# Mutational Analysis of a Designed Minibinder at a Mixed Greasy and Charged Site on a JAB Domain

The target is a JAB domain-containing protein from Actinomycetes, possibly one domain of a longer chain. The site poses a mixed chemical problem: a greasy patch, which calls for nonpolar side chains, lies beside charged residues of both signs, which call for partners of opposite charge. A helical minibinder of 89 residues must satisfy both. All structures and all effects on binding described here are computed predictions, not measurements.

Target sequence: MPLRINPGGFIDLLDDVRQHGQRDRETGALLLTAPGTDEVAVIALTADTGIRRRSDLFTITRPAFDSLFTYAEDAGLQVRAMIHSHRGAAFLSATDRTHGLNLRGFISAVIPDYACPSNRPDHWGWWRFNDSWIPTVPATLEESLPAPKIIKFDAEAVHDH

Starting binder sequence: MEKLTAEEFKEIADKKAKKLIKLRKEKGKDVEALKKFVKRQKRRFASMSYEEIKNNWSNTSMMIHVYFKDDPDAMELIDSLDKALKRVK

Folding the sequences together gives this model.
Amino acid sequence: MPLRINPGGFIDLLDDVRQHGQRDRETGALLLTAPGTDEVAVIALTADTGIRRRSDLFTITRPAFDSLFTYAEDAGLQVRAMIHSHRGAAFLSATDRTHGLNLRGFISAVIPDYACPSNRPDHWGWWRFNDSWIPTVPATLEESLPAPKIIKFDAEAVHDH
Amino acid sequence: MEKLTAEEFKEIADKKAKKLIKLRKEKGKDVEALKKFVKRQKRRFASMSYEEIKNNWSNTSMMIHVYFKDDPDAMELIDSLDKALKRVK
């Protein structure tokens, strides 16, 4: 089952991708759902501490993941997907595949052309892990859903935004 | 019958977590982060039903992957618990 999100739900993520992309940097975020649903309830953007960004690299360190997982556990949410950006094409590099969250059912997406990203999720690359990263369908836009809550996290804290 | 109760699953998980801590100690690896993680997960699961454990298991598995991805003993623990969870009624 694909993830489901309000049509305007990716606006803040896309703004974040564009801002970093205009400085020739990758960035990324995680998508959280309530248990047993595919409805995106929270989008967690990355801040700075414990986050590495280059033109060809995006890495979240263990302390930054600790902040997010603590938030998710306290909020009763599941971390379901990671989206990151590329300067060029949407693909999973060898590094993305090696350092990914390689758990059955986990979703990875790549937003291409990060200085001018498309606002259409079907223009991005989408994969689901099942023994390997297999291409899958994009998140579906559903107008009846509430907008997701946007948070920002790094190794120091989780903030509402 | 190879079916498990939620309480039996929690006992199996606790025993396997203690074994992993012991193995890491024997190999000279750090165990403090693992002990804190195990203590927190045990506390959170203590009041959970089987359905609640199932709904939360993916995050727990993911955290072990993040924390201990290069540790084959930790990866074996995840695989073993995944199989045991499928046997719970």
């Amino acid at each position: 089952m694909p993830l489901r999100i309000n049509p305007g739900g990716f606006i803040d993520l896309l703004d974040d991708v564009r801002q970093h992309g205009q400085r020739d940097r990758e960035t990324g975020a995680l998508l959280l759902t309530a248990p047993g649903t595919d409805e995106v309830a929270v989008i967690a953007l990355t801040a700075d501490t414990g986050i590495r960004r280059r033109s060809d690299l995006f890495t979240i360190t263990r302390p930054a993941f600790d902040s997010l997982f603590t938030y998710a556990e306290d909020a009763g949410l599941q971390v379901r997907a990671m989206i990151h950006s590329h300067r060029g094409a949407a693909f999973l590099s060898a590094t993305d595949r090696t350092h990914g969250l390689n758990l059955r059912g986990f979703i990875s997406a790549v937003i291409p052309d990060y200085a001018c990203p498309s606002n259409r999720p079907d223009h991005w690359g989408w994969w689901r892990f099942n023994d390997s990263w297999i291409p899958t369908v994009p998140a579906t836009l559903e107008e009846s859903l509430p907008a997701p809550k946007i948070i920002k996290f790094d190794a120091e804290a989780v903030h509402d935004h | 019958m190879e079916k498990l109760t939620a309480e039996e699953f929690k006992e199996i998980a606790d025993k396997k977590a203690k074994k992993l801590i012991k193995l890491r100690k024997e190999k000279g690896k750090d165990v403090e982060a693992l002990k804190k993680f195990v203590k927190r997960q045990k506390r959170r699961f203590a009041s959970m039903s089987y359905e609640e454990i199932k709904n939360n298991w993916s995050n727990t598995s993911m955290m072990i992957h993040v924390y201990f991805k290069d540790d084959p003993d930790a990866m074996e623990l995840i695989d073993s618990l995944d199989k045991a969870l499928k046997r719970v009624k």

On the target, Phe69, Val79, Leu101, Leu103 and Phe106 form the greasy patch. Arg62, Asp66 and Glu73 supply the charge, and the strand residues Leu77, Gln78 and Val79 offer backbone groups for hydrogen bonding. The binder meets this surface mainly with its third helix, while Arg40, Gln41 and Arg44 on its second helix face the acidic residues.

## 1. Ala33Gly

The first mutation is Ala33Gly, on the binder's second helix. Ala33 makes no steady contact with the target.

The predicted effect is neutral, and the starting design remains the current lead. Gly33 touches nothing on the target either, which fits the lack of change.

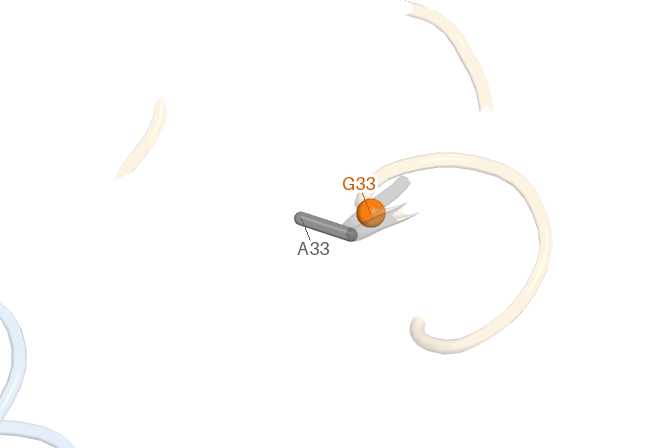
Ala33Gly, with the old side chain in gray and the new one in orange; target residues are blue in these close-ups, but none is near enough to be drawn here. Only one of the repeated predictions is pictured each time, with dashes for its possible hydrogen bonds; the description keeps to bonds found in a majority of the models.

## 2. Met62Leu

Met62Leu lies in the middle of the third helix. Met62 packs against the target's Phe69, Val79, Leu101, Leu103 and Phe106, the whole greasy patch.

This mutation is predicted to stabilize the complex, and the mutant becomes the current lead. Leu62 keeps every one of those contacts, so the contacts alone do not explain the gain. A branched, less flexible side chain may simply suit the patch better.

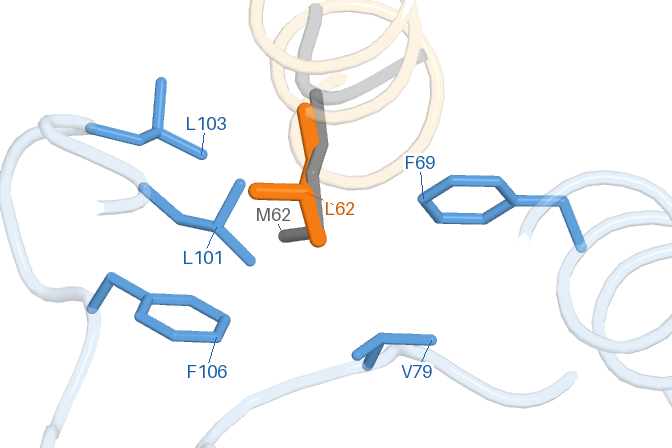
Met62Leu beside target residues Phe69, Val79, Leu101, Leu103 and Phe106.

## 3. Asn55Asp

Asn55Asp sits near the start of the third helix. Asn55 packs on the target's Pro35, and its backbone hydrogen-bonds to Gln78.

No real change is expected, and the current lead stays in place. Asp55 preserves both contacts. Since the hydrogen bond comes from the binder's backbone, it need not depend on the side chain.

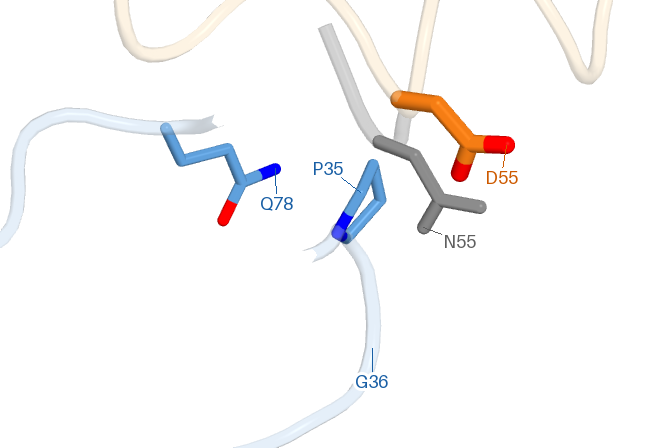
Asn55Asp beside target residues Pro35, Gly36 and Gln78.

## 4. Val66Ile and Tyr67Asp

This mutant combines two neighboring mutations on the third helix. Val66 packs on the target's Phe65 and Phe69. Tyr67 packs on Arg62, hydrogen-bonds to it through its backbone, and also hydrogen-bonds to Asp66.

The pair is predicted to be neutral and is not carried forward. Ile66 adds contact with Leu101, while Asp67 exchanges the tyrosine's hydrogen bonds for a salt bridge with Arg62. These gains and losses may offset each other, but the separate effects are unknown.

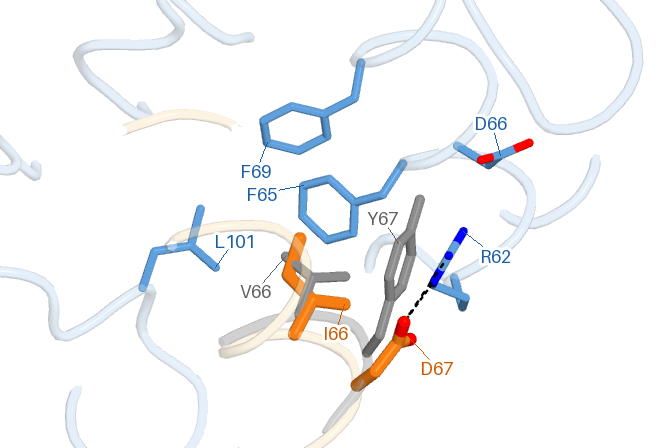
Val66Ile and Tyr67Asp beside target residues Arg62, Phe65, Asp66, Phe69 and Leu101.

## 5. Arg44Lys and Asn59Lys

Two lysines are introduced together. Arg44, on the second helix, packs on the target's Glu73 and forms a salt bridge with it. Asn59, on the third, packs on Gln78, and its side chain hydrogen-bonds to the backbone of Leu77 and Val79.

The double mutant is predicted to destabilize the complex severely, and the current lead is retained. The model no longer places the binder reliably, so there are no new contacts to interpret. This result alone does not show which lysine is responsible.

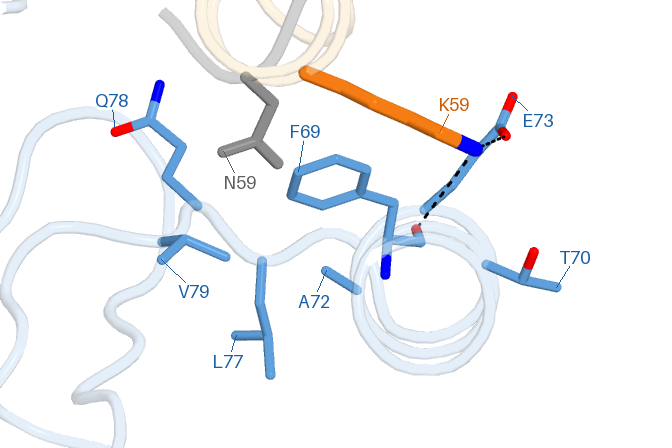
Asn59Lys beside target residues Phe69, Thr70, Ala72, Glu73, Leu77, Gln78 and Val79.

## 6. Arg44Lys

Here Arg44Lys is made alone, again replacing a residue that packs on and pairs with the target's Glu73.

The predicted effect is neutral, and the current lead is unchanged. Lys44 keeps both the packing and the salt bridge, as its matching positive charge allows. By comparison with the previous mutant, the severe loss there traces to Asn59Lys, either alone or in combination with Lys44.

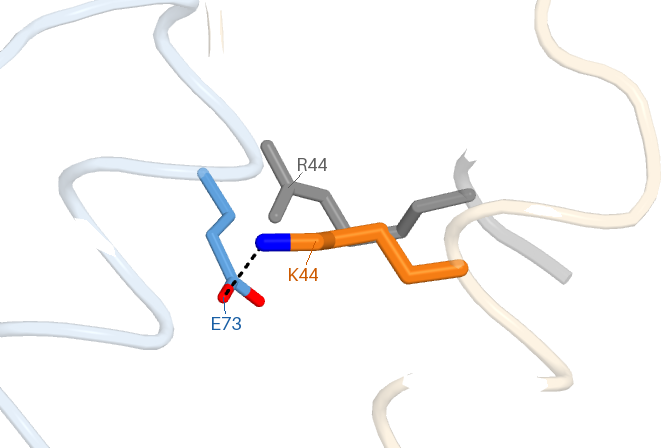
Arg44Lys beside target residue Glu73.

## 7. Leu62Arg

Leu62Arg puts a charged side chain where Leu62 packs on Phe69, Val79, Leu101, Leu103 and Phe106 of the target.

It is expected to hurt binding badly, and the mutation is rejected. The model gives no dependable arrangement of the complex. The likely reason is the cost of burying a positive charge among nonpolar side chains.

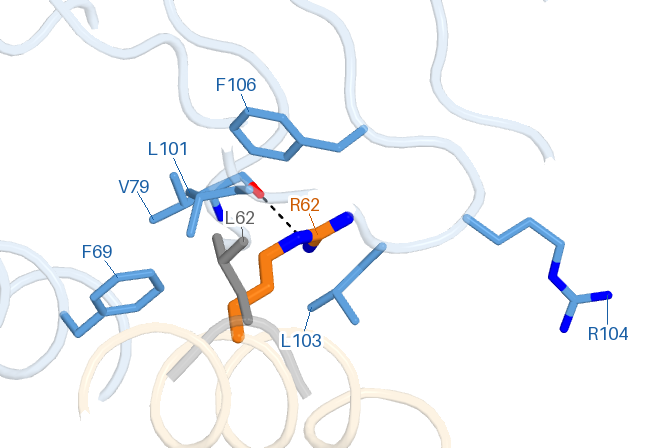
Leu62Arg beside target residues Phe69, Val79, Leu101, Leu103, Arg104 and Phe106.

## 8. Asn55His and Val66Ile

Two third-helix positions change together. Asn55 packs on the target's Pro35 and hydrogen-bonds to Gln78 through its backbone; Val66 packs on Phe65 and Phe69.

The mutant is predicted to bind about as well as the current lead, which stays. His55 keeps Pro35 but loses the hydrogen bond to Gln78, whereas Ile66 again reaches Leu101. A small loss and a small gain may cancel, though the pair does not prove it.

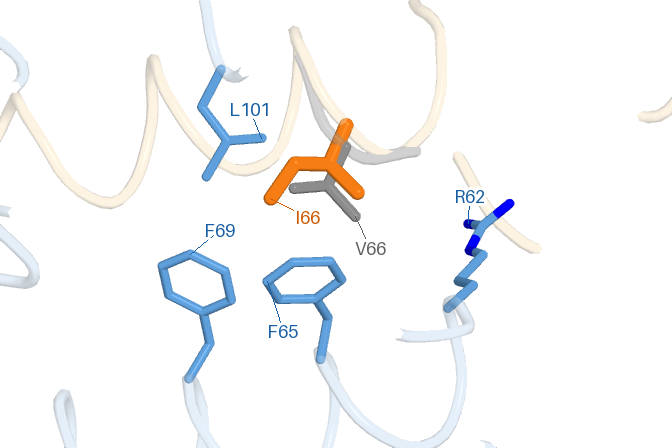
Val66Ile beside target residues Arg62, Phe65, Phe69 and Leu101.

## 9. Gln41Trp

Gln41Trp is on the second helix, where Gln41 hydrogen-bonds to the target's Glu73.

The expected change is negligible, and the current lead is kept. Trp41 finds no steady contact of its own. Nearby, Asn59 gains contact with Phe69 and His65 with Gly100 and Leu101, while Val66 loses Phe69. These shifts may compensate for the lost hydrogen bond.

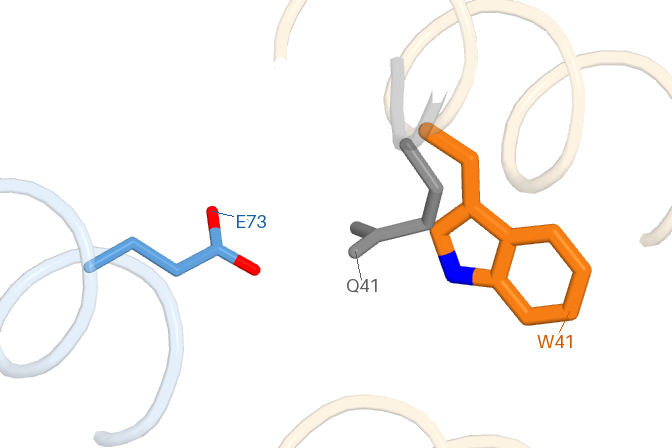
Gln41Trp beside target residue Glu73.

## 10. Glu8Gln and Met63Arg

Glu8, on the first helix, has no steady target contact. Met63, on the third, packs on the target's Phe69. The mutant carries both Glu8Gln and Met63Arg.

It is expected to be a stronger binder and becomes the current lead. Arg63 forms salt bridges with Asp66 and Glu73 and still packs on Phe69, a good match of positive to negative charge. Gln8 remains away from the target. Arg63 is the likelier source of the gain, but the two mutations are not tested apart.

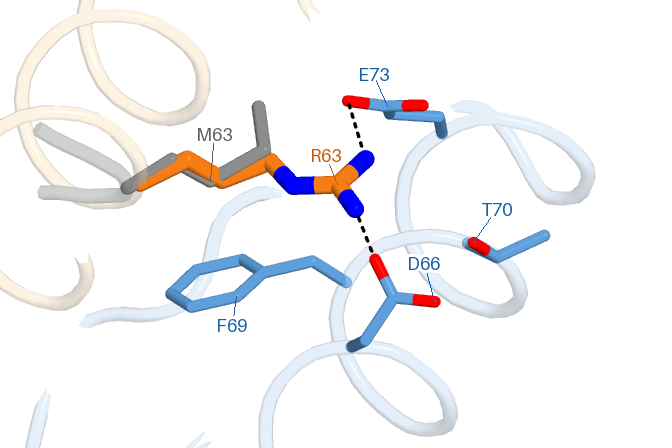
Met63Arg beside target residues Asp66, Phe69, Thr70 and Glu73.

## 11. Asn59Val and Arg63Ser

Both mutations shorten or remove polar reach on the third helix. Asn59 hydrogen-bonds to the backbone of Leu77 and Val79; Arg63 holds Asp66 and Glu73 through salt bridges and packs on Phe69.

The predicted effect is negative, so both mutations are dropped. Val59 packs on Phe69 and Glu73 but cannot replace the hydrogen bonds, and Ser63 makes only marginal contact with Phe69. Lost polar contacts at both positions probably contribute, in unknown shares.

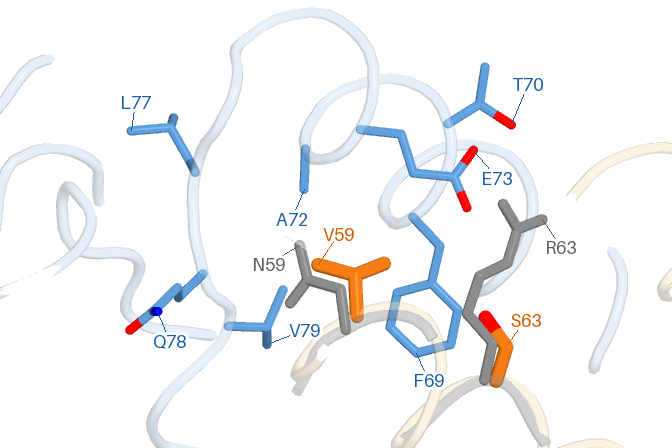
Asn59Val and Arg63Ser beside target residues Phe69, Thr70, Ala72, Glu73, Leu77, Gln78 and Val79.

## 12. His65Ile

His65Ile is on the third helix. His65 packs on the target's Asn102 and hydrogen-bonds to its backbone.

This mutation is predicted to stabilize the complex and is carried forward in the new current lead. Ile65 packs on Leu101 and Leu103 instead, a plausible nonpolar match. The gain comes even though Arg40 and Gln41 lose their contacts with Glu73.

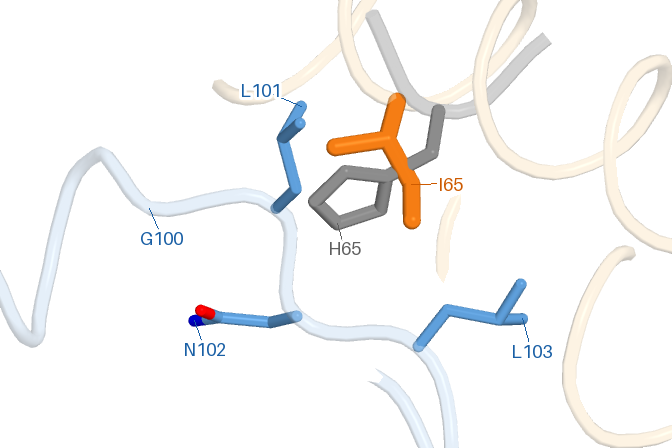
His65Ile beside target residues Gly100, Leu101, Asn102 and Leu103.

## 13. Arg44Leu

Arg44Leu removes the charge from a side chain that packs on the target's Glu73 and forms a salt bridge with it.

The mutant is predicted to match the current lead, which is retained. Leu44 still packs on Glu73, and the binder's Arg40 now forms a salt bridge there. That substitute pairing may explain why the lost charge costs so little.

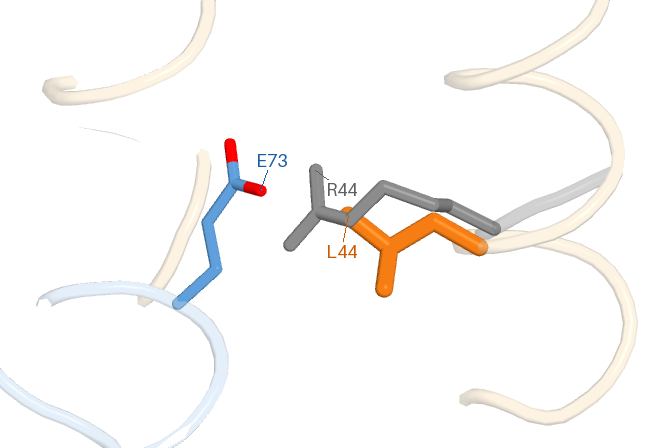
Arg44Leu beside target residue Glu73.

## 14. Tyr67Arg

Tyr67, near the end of the third helix, packs on the target's Arg62 and Asp66, hydrogen-bonds to Asp66, and makes a backbone hydrogen bond to Arg62. The mutation is Tyr67Arg.

The predicted effect is positive, and Arg67 enters the current lead. It forms a salt bridge with Asp66 and still packs on Arg62, although the two like charges sit close together. Attraction to Asp66 probably outweighs that repulsion.

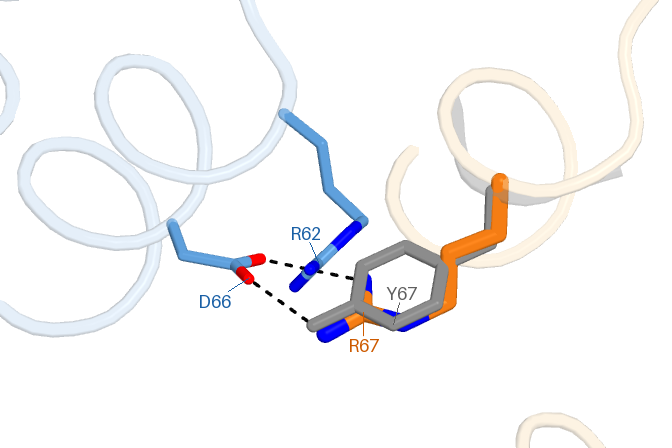
Tyr67Arg beside target residues Arg62 and Asp66.

## 15. Met48Trp and Arg67Tyr

Met48, in a loop, has no steady target contact. Arg67 pairs with the target's Asp66 but lies near the like-charged Arg62. This mutant combines Met48Trp with Arg67Tyr, which restores the original tyrosine.

It is expected to be a stronger binder, and both mutations are carried forward in the current lead. Trp48 packs on Glu73, Tyr67 regains its backbone hydrogen bond to Arg62, and Arg40 and Arg44 form salt bridges with Asp66. New contact and relief of the like-charge clash may both help, but their contributions are not separated.

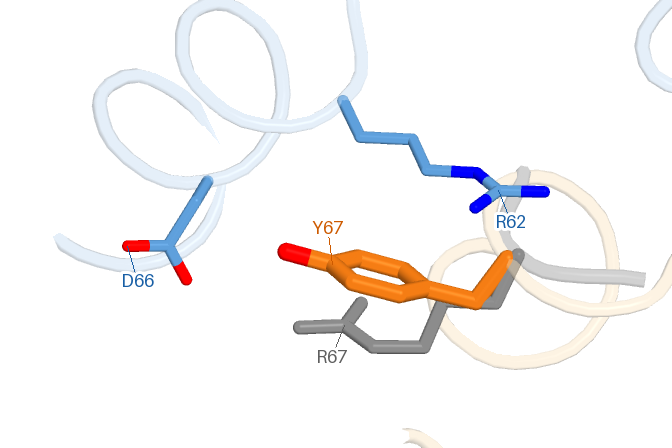
Arg67Tyr beside target residues Arg62 and Asp66.

## 16. Ser61Ala and Tyr67Phe

Each of these mutations removes a hydroxyl group from the third helix. Ser61 packs on the target's Leu103; Tyr67 packs on Arg62 and hydrogen-bonds to it through its backbone.

The pair is predicted to be neutral, leaving the current lead as it is. Ala61 and Phe67 keep all of these contacts, which suggests that neither hydroxyl matters much here.

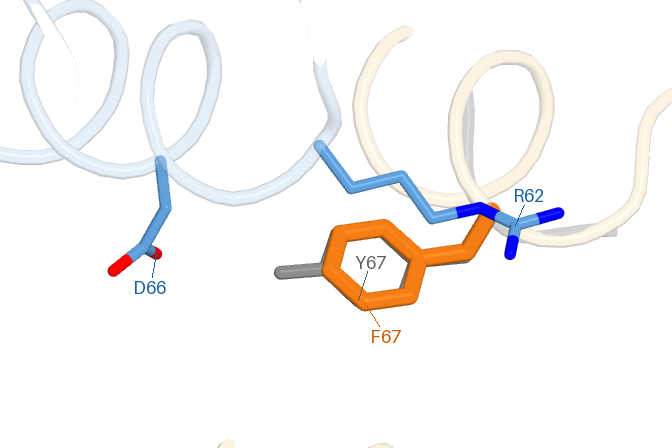
Tyr67Phe beside target residues Arg62 and Asp66.

## 17. Asp14Ile and Asn55Asp

Asp14, on the first helix, makes no steady target contact. Asn55 packs on the target's Pro35 and hydrogen-bonds to Gln78 through its backbone. Asp14Ile and Asn55Asp are made together.

The mutant is expected to be a weaker binder and is not adopted. Ile14 still touches nothing on the target, and Asp55 keeps both contacts, so the contacts do not explain the loss. Asn55Asp alone is neutral in an earlier background, which casts some suspicion on Asp14Ile without proving its role.

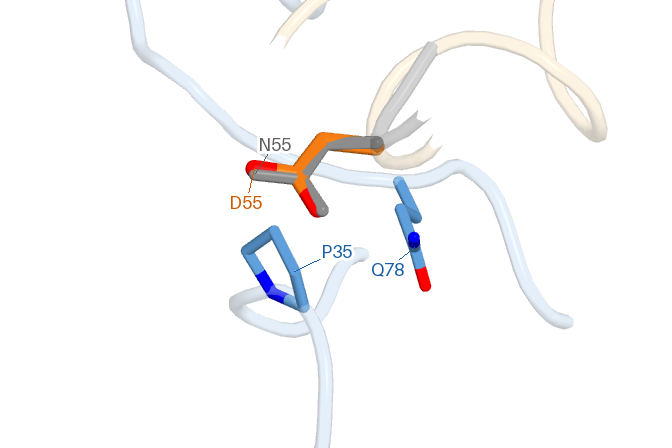
Asn55Asp beside target residues Pro35 and Gln78.

## Final design

The best design is the lead established by Met48Trp and Arg67Tyr. Relative to the start it carries Glu8Gln, Met48Trp, Met62Leu, Met63Arg and His65Ile, with Tyr67 back in its original form. It is predicted to be a far stronger binder than the starting design.

Final binder sequence: MEKLTAEQFKEIADKKAKKLIKLRKEKGKDVEALKKFVKRQKRRFASWSYEEIKNNWSNTSLRIIVYFKDDPDAMELIDSLDKALKRVK

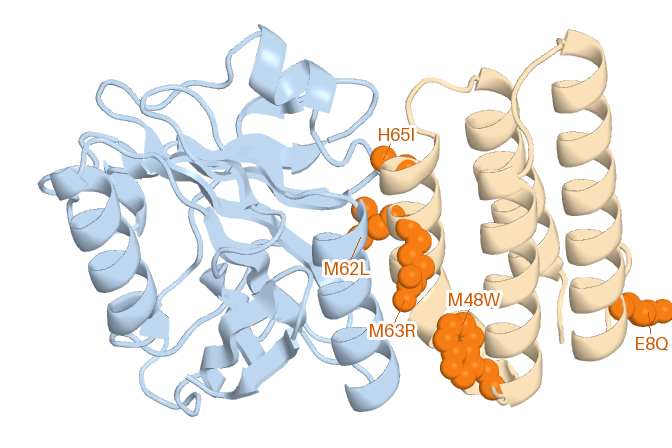
The whole final complex, with the target in pale blue, the binder in pale orange, and the side chains that differ from the start as orange spheres.

## What this target wants from a binder

The predictions favor a nonpolar core on the third helix. Position 62 carries the greasy patch: leucine is preferred to methionine, and arginine is severely unfavorable. Isoleucine at 65 extends this core over the target's Leu101 and Leu103. At 66, valine suffices, since isoleucine brings no overall gain in either pair that includes it.

Around the core, the predictions favor polar groups matched to their partners. Asparagine at 59 should be kept for its hydrogen bonds to the backbone of Leu77 and Val79; lysine is strongly implicated in a severe loss, and valine appears in a weaker double mutant. Arginine at 63 suits the target's Asp66 and Glu73, although its benefit is never isolated. Position 44 is tolerant, accepting lysine or leucine in the backgrounds tested.

Position 67 depends on its surroundings. Arginine helps in one background, yet tyrosine returns favorably alongside Trp48, whose own share remains unknown. Position 55 tolerates aspartate alone, and its backbone contact matters more clearly as a feature of the pose than as a demand on the side chain.

The main things to avoid are charge in the greasy patch and loss of the polar contacts beside it. Residues far from the target also deserve care, because the pair containing Asp14Ile is predicted to weaken binding without any visible change at the interface.